# A nanobody on the strand and helix surface of a Pedobacter recombinase

The starting nanobody covered a largely hydrophobic stretch of β-strands, a neighboring helix and nearby loops on its target, a resolvase/invertase-type recombinase catalytic domain-containing protein from Pedobacter. All structures and binding effects described here were computed, and none was measured.

Target sequence: MKEEKFAFGYMRVDNVHDDSVVNEKLKQLKDHCDIHKIEMPMIFAENKAVSGNFTGNAWKDLEMTLAHAEGRVQSIIVNDRDSLTKDMGVYLLKERELKEKYGVTIDIADGKSLKIDHSKGISIN

Starting nanobody: EVQLVESGGGVVQPGGSLRLSCVASRIAVSSHSMAWYRQTPGNQRDWLATILSNGILIYADSVKGRFTVSRDNAKNTVYLQMNSLRPEDTALYYCRDGNGDYWGQGTLVTVSS

Computed backbone of the complex, before any changes:
Amino acid sequence: MKEEKFAFGYMRVDNVHDDSVVNEKLKQLKDHCDIHKIEMPMIFAENKAVSGNFTGNAWKDLEMTLAHAEGRVQSIIVNDRDSLTKDMGVYLLKERELKEKYGVTIDIADGKSLKIDHSKGISIN
Amino acid sequence: EVQLVESGGGVVQPGGSLRLSCVASRIAVSSHSMAWYRQTPGNQRDWLATILSNGILIYADSVKGRFTVSRDNAKNTVYLQMNSLRPEDTALYYCRDGNGDYWGQGTLVTVSS
């Protein structure tokens, strides 16, 4: 049933070396992964002072790693779309590029939780 | 604060081998992704290899087949085994905690004929 695919996390935070700020945003990504049964073995983080629009060094490291992951990455998990870009056109072009080039989608961790009924699978309330 | 300490660098002839070590503190290497990079003067750091927290290994094409990453959870250490070394492998080698963007101070590898 399970495939051997996983996700990468990407987040922009006020200070990558401030554990409380990093952990707050990271919890949102991990909660999303737990709800959807996604394994996320790597996270790329950078300071908000770096311009978005997929131009930061952590984003570039993410793409370099994707290029060598041999199709094993299913998605990139982010806290919100603004973490990537405020320009919808730039977002849609990059989303298409990621899908075509790497087979990767972008998942937005919107903070919603699903209740999992352990008796017979997943229910949505 | 996370600390990463690289060691094992040195001088070696072309074709030789070295094993680098990265000892971590305040994180468990078994639960973090860890990566190796290298840097030559005047250039950006080059990514070489990553061991993901789930144990999966990803290598850059330039080192695939020559370099191997492993970890020893009991010693909280990540290793980079470098074989068939070439003069262009001369660089300062860094390990990195990919989950928290922490870097070590680096260990120098010199490959000279």

Residues were numbered sequentially along each chain, without an antibody numbering scheme. The binder's CDR2 lay against target F6, F8, P41 and M42, while its CDR3 reached target H17. On the target helix, binder W47 packed against M64 and H68, and binder R96 formed a salt bridge with D61. Each step mutated the template, meaning the best design so far, and was compared with it.

## CDR2 and CDR3 along the strands and loops

Step 1 combined I56W in CDR2 with N99S in CDR3 and was inferior by the score. In the template, I56 had packed on target F6, and N99 had only grazed target P41, M42 and I43. The variant could not be placed reliably on the target, leaving no contacts to explain the result.

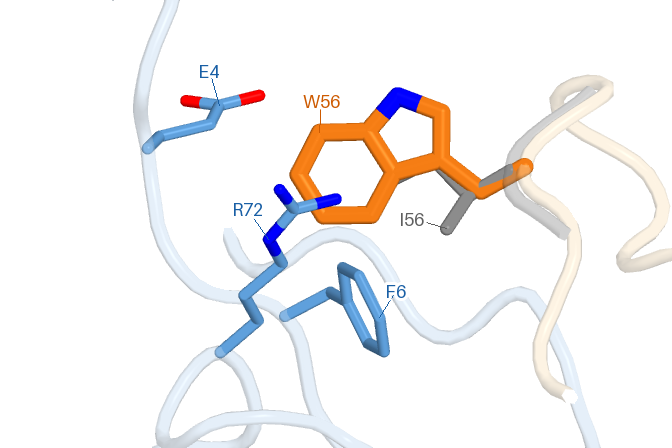
I56W near target E4, F6 and R72, with the old side chain in gray, the new one in orange and target residues in blue. These views use one predicted model apiece and draw its polar contacts as dashes; the text follows the consensus of the predictions, so the two can differ.

Step 2, D101K in CDR3, was expected to leave affinity about unchanged. D101 had made a backbone hydrogen bond to target H17. Lysine instead packed on H17 and formed a salt bridge with target D19, while binder Y102 lost its own packing on H17. Gains and losses may have cancelled, and the template was retained.

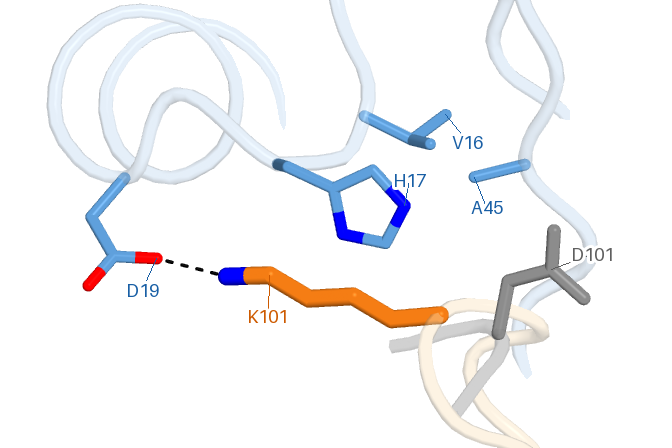
D101K with target V16, H17, D19 and A45.

Step 3 tested S53A in CDR2, which scored about level with the template. Serine had packed on target P41 and hydrogen-bonded to its backbone. Alanine kept the packing and bonded backbone to backbone, suggesting that the hydroxyl was dispensable in this setting. The mutation was not kept.

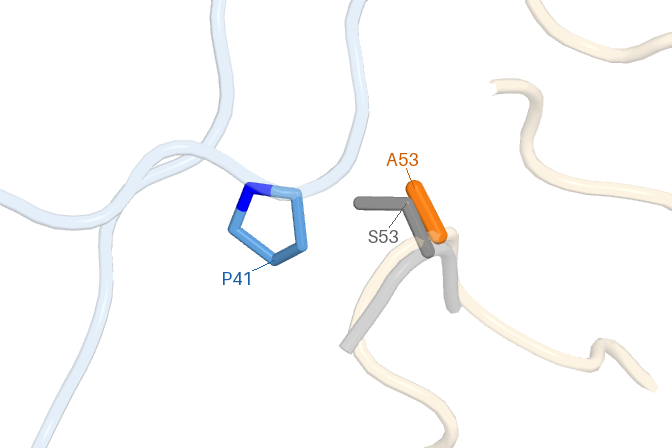
S53A beside target P41.

In step 4, S33V, N54R and N99Q together were predicted to destabilize the complex. They replaced a CDR1 serine resting on target M42, an asparagine hydrogen-bonded to target E39, and the loosely engaged N99. Arginine might have seemed a natural partner for E39, but no dependable pose emerged, and no single mutation could be blamed.

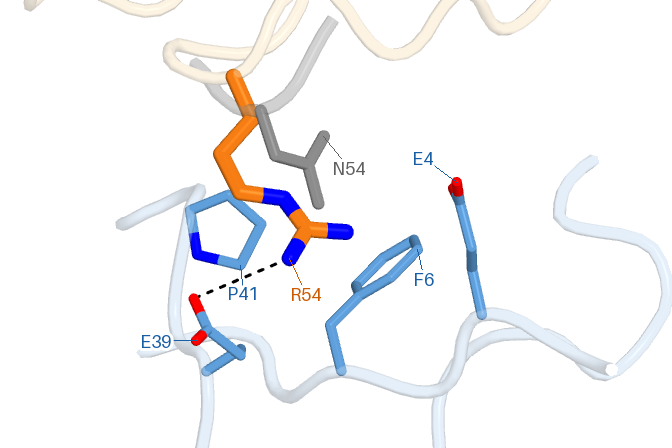
N54R with target E4, F6, E39 and P41.

Step 5 introduced L52M, I56W and N99S and was expected to enhance affinity, so it became the template. Where isoleucine had packed only on target F6, the broad ring of W56 covered F6, F8, A69, R72 and V73. M52 kept leucine's packing on target F8, P41 and M42 but gave up F6, and S99 barely reached the target. Binder S53 gained a backbone-to-backbone bond with target P41. The binder lost its Y37 hydrogen bond to target D61, its K64 salt bridge to target E70 and its I58 packing on target A69.

Only L52M distinguished this design from step 1. The flexible, unbranched methionine may have made room for tryptophan near target F6.

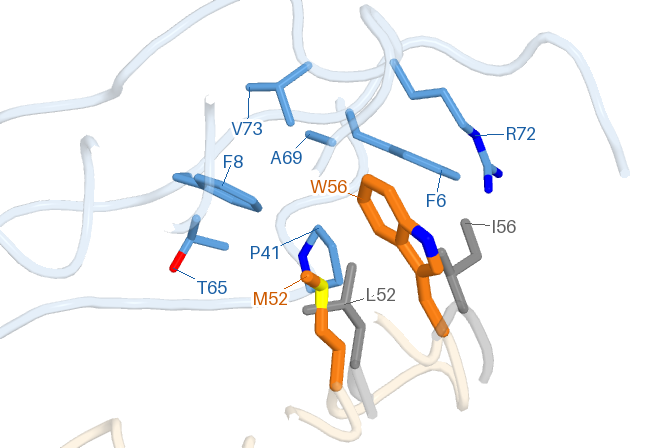
L52M and I56W with target F6, F8, P41, T65, A69, R72 and V73.

## The H17 loop and the edge around P41

Step 6 paired G98S with Y102T in CDR3 and was far inferior by the score. G98 had skimmed target I43, F44 and A45, and Y102 had packed on target H17. Threonine offers less surface to a histidine ring than tyrosine does, but without a credible pose the cause remained open.

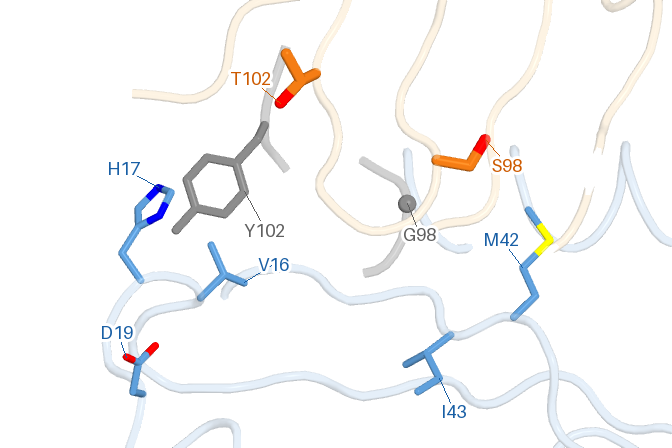
G98S and Y102T with target V16, H17, D19, M42 and I43.

N54F, alone in step 7, was predicted to destabilize the complex severely. N54 had hydrogen-bonded to target E39 and packed on E39 and P41. The variant had no trustworthy pose, but phenylalanine cannot make that side-chain bond, so this site probably suited a small polar residue.

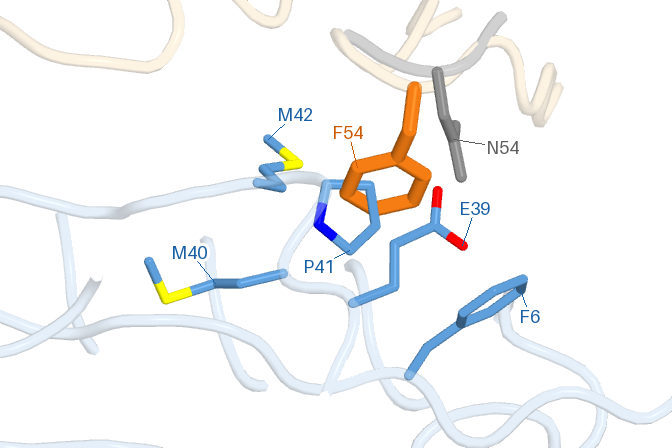
N54F laid onto the earlier design's pose, with target F6, E39, M40, P41 and M42.

Step 8 repeated S53A on the newer template, where it was expected to reduce affinity. Here S53 had bonded to the backbone of target P41 through both its backbone and its side chain. Alanine lacked the hydroxyl and offered little bulk in return, although the uncertain pose left that explanation untested. The contrast with step 3 suggested that the surrounding residues mattered.

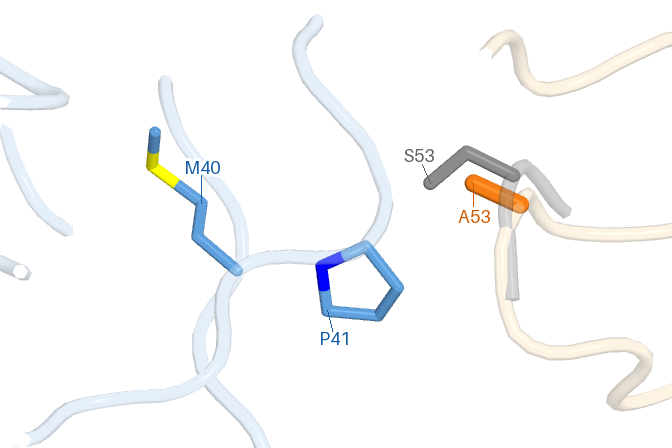
S53A with target M40 and P41.

With S33K and G100I, step 9 scored far below the template. S33 had packed on target M42, while G100 had just brushed target V16. A long, charged lysine may have been a poor neighbor for methionine, but the binder found no convincing placement and the two effects could not be separated.

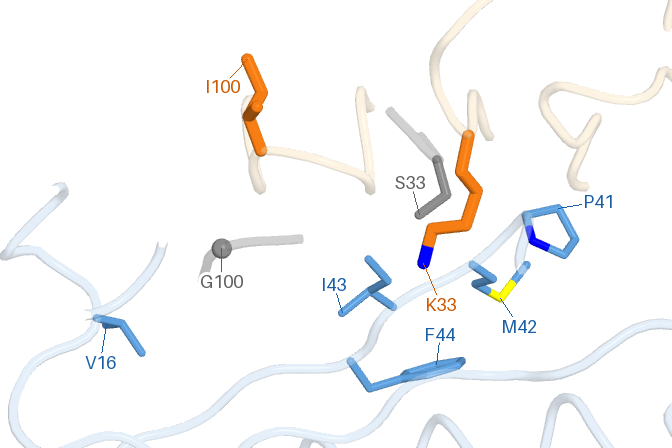
S33K and G100I with target V16, P41, M42, I43 and F44.

## CDR2 across the hydrophobic face, and the CDR3 flank

Step 10, W56I with D101N, was predicted to destabilize the complex. Position 56 shrank from its broad patch to target F6 alone, and N101 lost the backbone hydrogen bond to target H17. Binder M52 picked up target F6, I58 regained target A69, and K64 again paired with target E70. These gains apparently did not offset the losses.

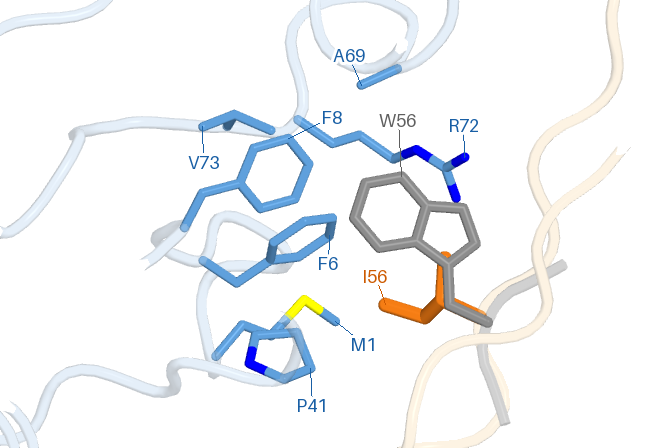
W56I with target M1, F6, F8, P41, A69, R72 and V73.

Step 11 made the single mutation S53I, which was superior by the score and was carried forward. Isoleucine kept the backbone-to-backbone bond with target P41 and traded serine's side-chain bond for packing on the proline. Hydrophobic contact with that ring, more than alanine could offer, probably outweighed the lost hydroxyl.

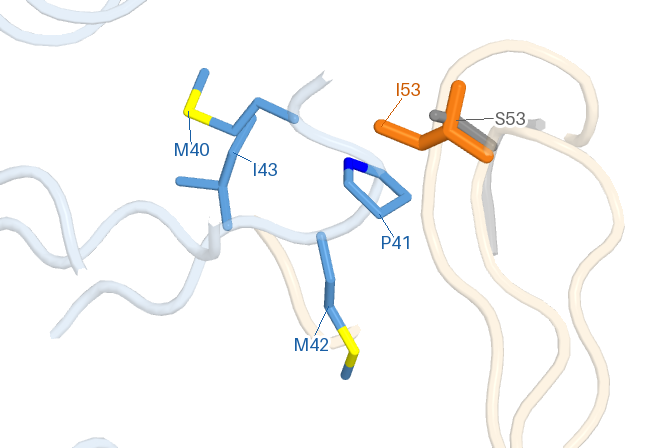
S53I with target M40, P41, M42 and I43.

Step 12 brought together T50I, D101S and Y102S and was expected to reduce affinity sharply. T50 in CDR2 had packed on target M42, and D101 and Y102 had both engaged target H17. Disturbing both sites at once may have been too much, though no reliable model showed which mattered.

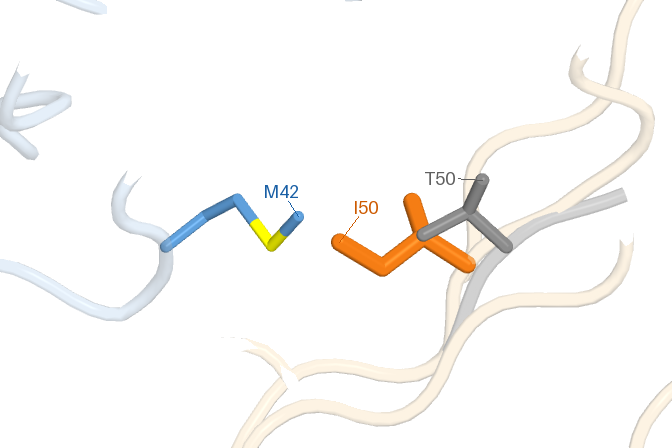
T50I beside target M42.

In step 13, T50L, I53L and Y59F proved far inferior by the score. T50 and I53 had packed on target M42 and P41, respectively, whereas Y59 had hardly met target H68. Both leucines removed a β-branch, which could have altered the fit, but the variant's position was too uncertain to tell.

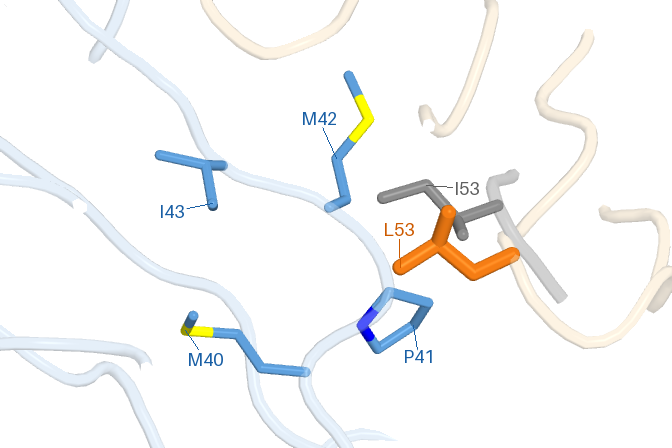
I53L with target M40, P41, M42 and I43.

Step 14 changed CDR2 through M52T, I53M and W56Y and was predicted to destabilize the complex greatly. In this template, M52 had packed on target F8, P41 and M42, I53 on P41, and W56 on A69, R72 and V73. The smaller, more polar threonine and tyrosine may have covered this surface poorly, but no firm pose was available to check.

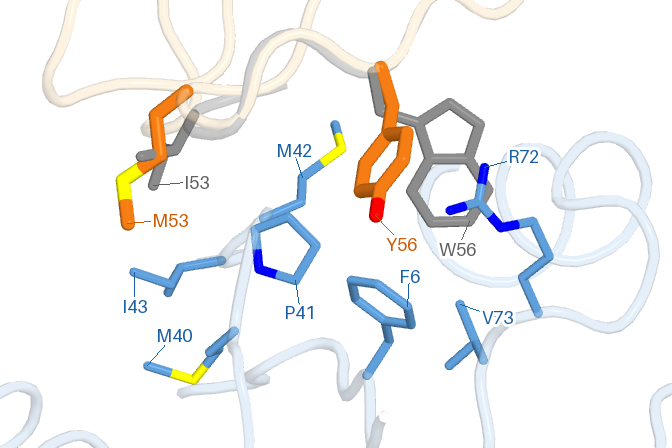
W56Y and I53M laid onto the earlier design's pose, with target F6, M40, P41, M42, I43, R72 and V73.

For step 15, comprising I53W, N54Y and Y102L, the expected result was a large reduction in affinity. Two bulky rings replaced the residues engaging target P41 and E39, and leucine replaced the ring on target H17. The binding mode was unresolved, although the result agreed with the poor showing of an aromatic residue at position 54 in step 7.

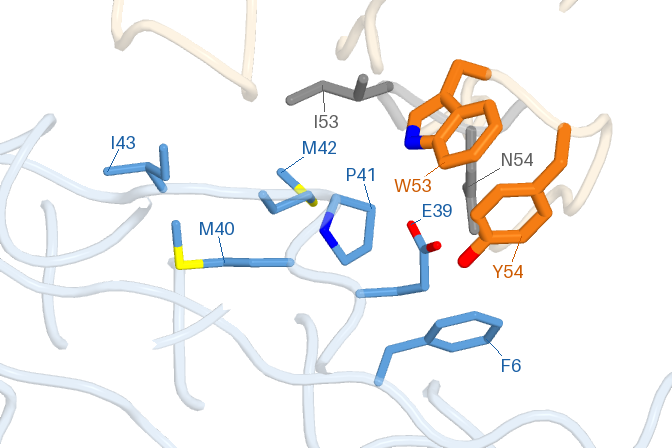
N54Y and I53W with target F6, E39, M40, P41, M42 and I43.

Step 16 combined G100V and Y102L and was predicted to leave stability essentially unchanged. Glycine had lightly touched target V16 and H17, and valine merely grazed V16. L102 made no lasting target contact, so tyrosine's packing on H17 appeared dispensable here. Neither mutation was adopted.

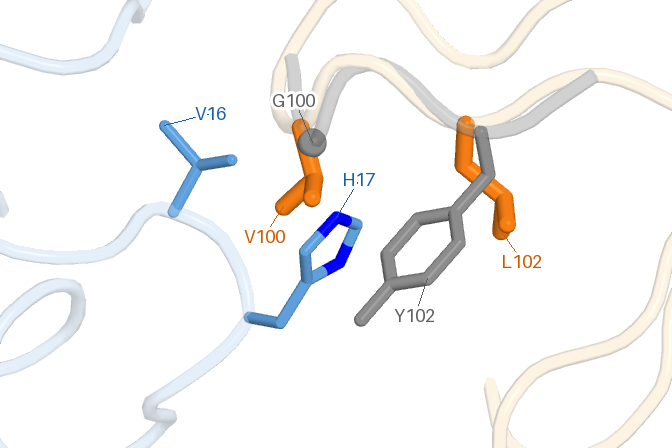
Y102L and G100V with target V16 and H17.

Step 17 tested W56I by itself, and the variant was far inferior by the score. Tryptophan's packing on target A69, R72 and V73 gave way to isoleucine's on F6. Binder I58 exchanged target T65 for A69, M52 gained target F6, and Y37 recovered its bond to target D61. This isolated the value of W56, which probably lay in the reach of its large ring.

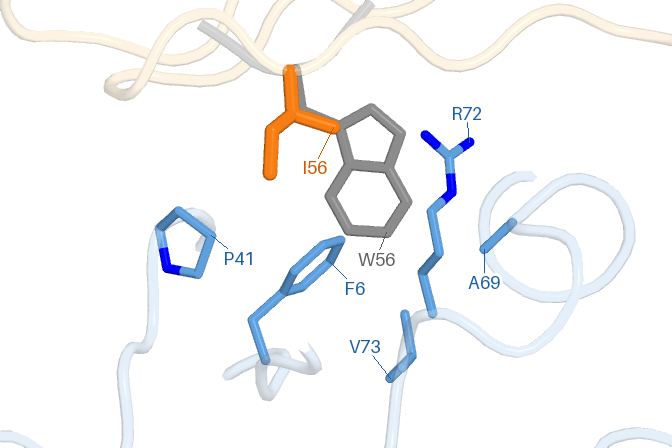
W56I with target F6, P41, A69, R72 and V73.

## The middle of CDR3

Step 18, G98A with G100F, was expected to enhance affinity greatly and became the template. Both glycines had made only marginal contact. F100 now packed on target M11, V22 and A45 and made a backbone hydrogen bond to H17, while A98 just touched target M42. Binder S99 gained hydrogen bonds to the backbone of target I43 and A45, and binder S33 gained one to the backbone of P41.

The phenyl ring seemed to fill a hydrophobic site that valine had not reached, and losing two glycines may have steadied the loop against the target strand. Neither mutation was tested alone, so the credit belonged to the pair.

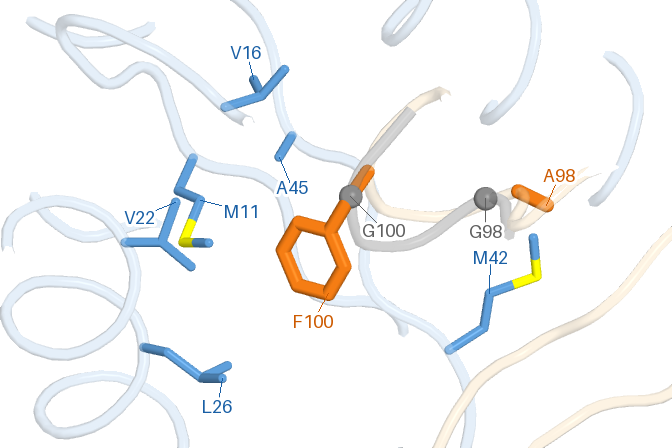
G100F and G98A with target M11, V16, V22, L26, M42 and A45.

Step 19 applied S99N, D101N and Y102F and was predicted to destabilize the complex. N99 kept the backbone pairing with target A45 but replaced serine's hydrogen bond to I43 with packing. N101 lost the backbone bond to target H17, as in step 10, while F102 still packed on H17. The two missing bonds were the likeliest cause.

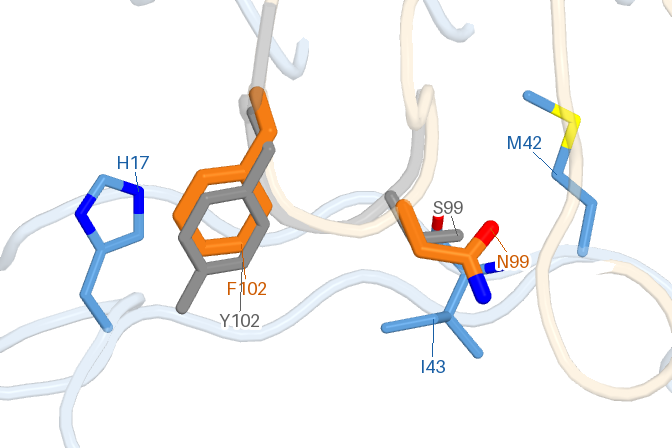
S99N and Y102F with target H17, M42 and I43.

## What the target wanted from a binder

The best design came from step 18 and carried L52M, S53I, I56W, G98A, N99S and G100F. It was far superior to the starting nanobody by the score, and its interface was predicted with confidence.

Final nanobody: EVQLVESGGGVVQPGGSLRLSCVASRIAVSSHSMAWYRQTPGNQRDWLATIMINGWLIYADSVKGRFTVSRDNAKNTVYLQMNSLRPEDTALYYCRDASFDYWGQGTLVTVSS

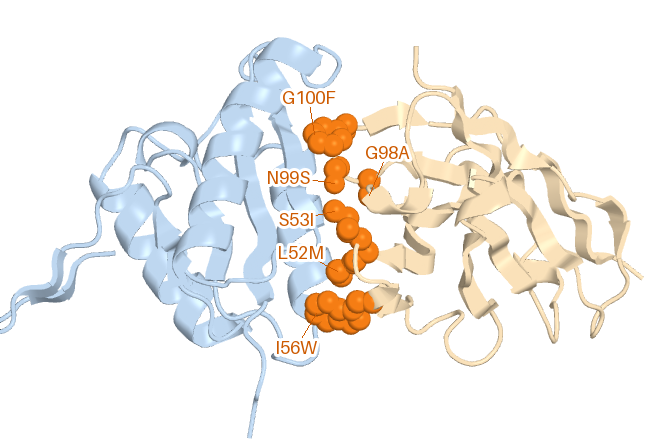
The final complex, with the target in pale blue, the binder in pale orange and side chains that differ from the start as orange spheres.

The predictions favored two large aromatic anchors on the binder. W56 spanned target F6, F8, A69, R72 and V73, with the flexible M52 beside it. F100, introduced with A98, packed on target M11, V22 and A45.

Between the anchors, the models favored hydrophobic I53 on target P41, small polar N54 at target E39, and S99 bonded to the backbone of target I43 and A45. The binder's compact S33 and T50 remained on target M42, and D101 kept its backbone bond to target H17. Binder W47, I58 and R96 held the helix through packing and a salt bridge to target D61, but were never varied.

The clearest changes to avoid, by these predictions, were shrinking W56 to isoleucine and placing an aromatic ring at position 54. Larger residues at binder positions 33 and 50, and asparagine at 101, also fared poorly, though only in combination with other mutations.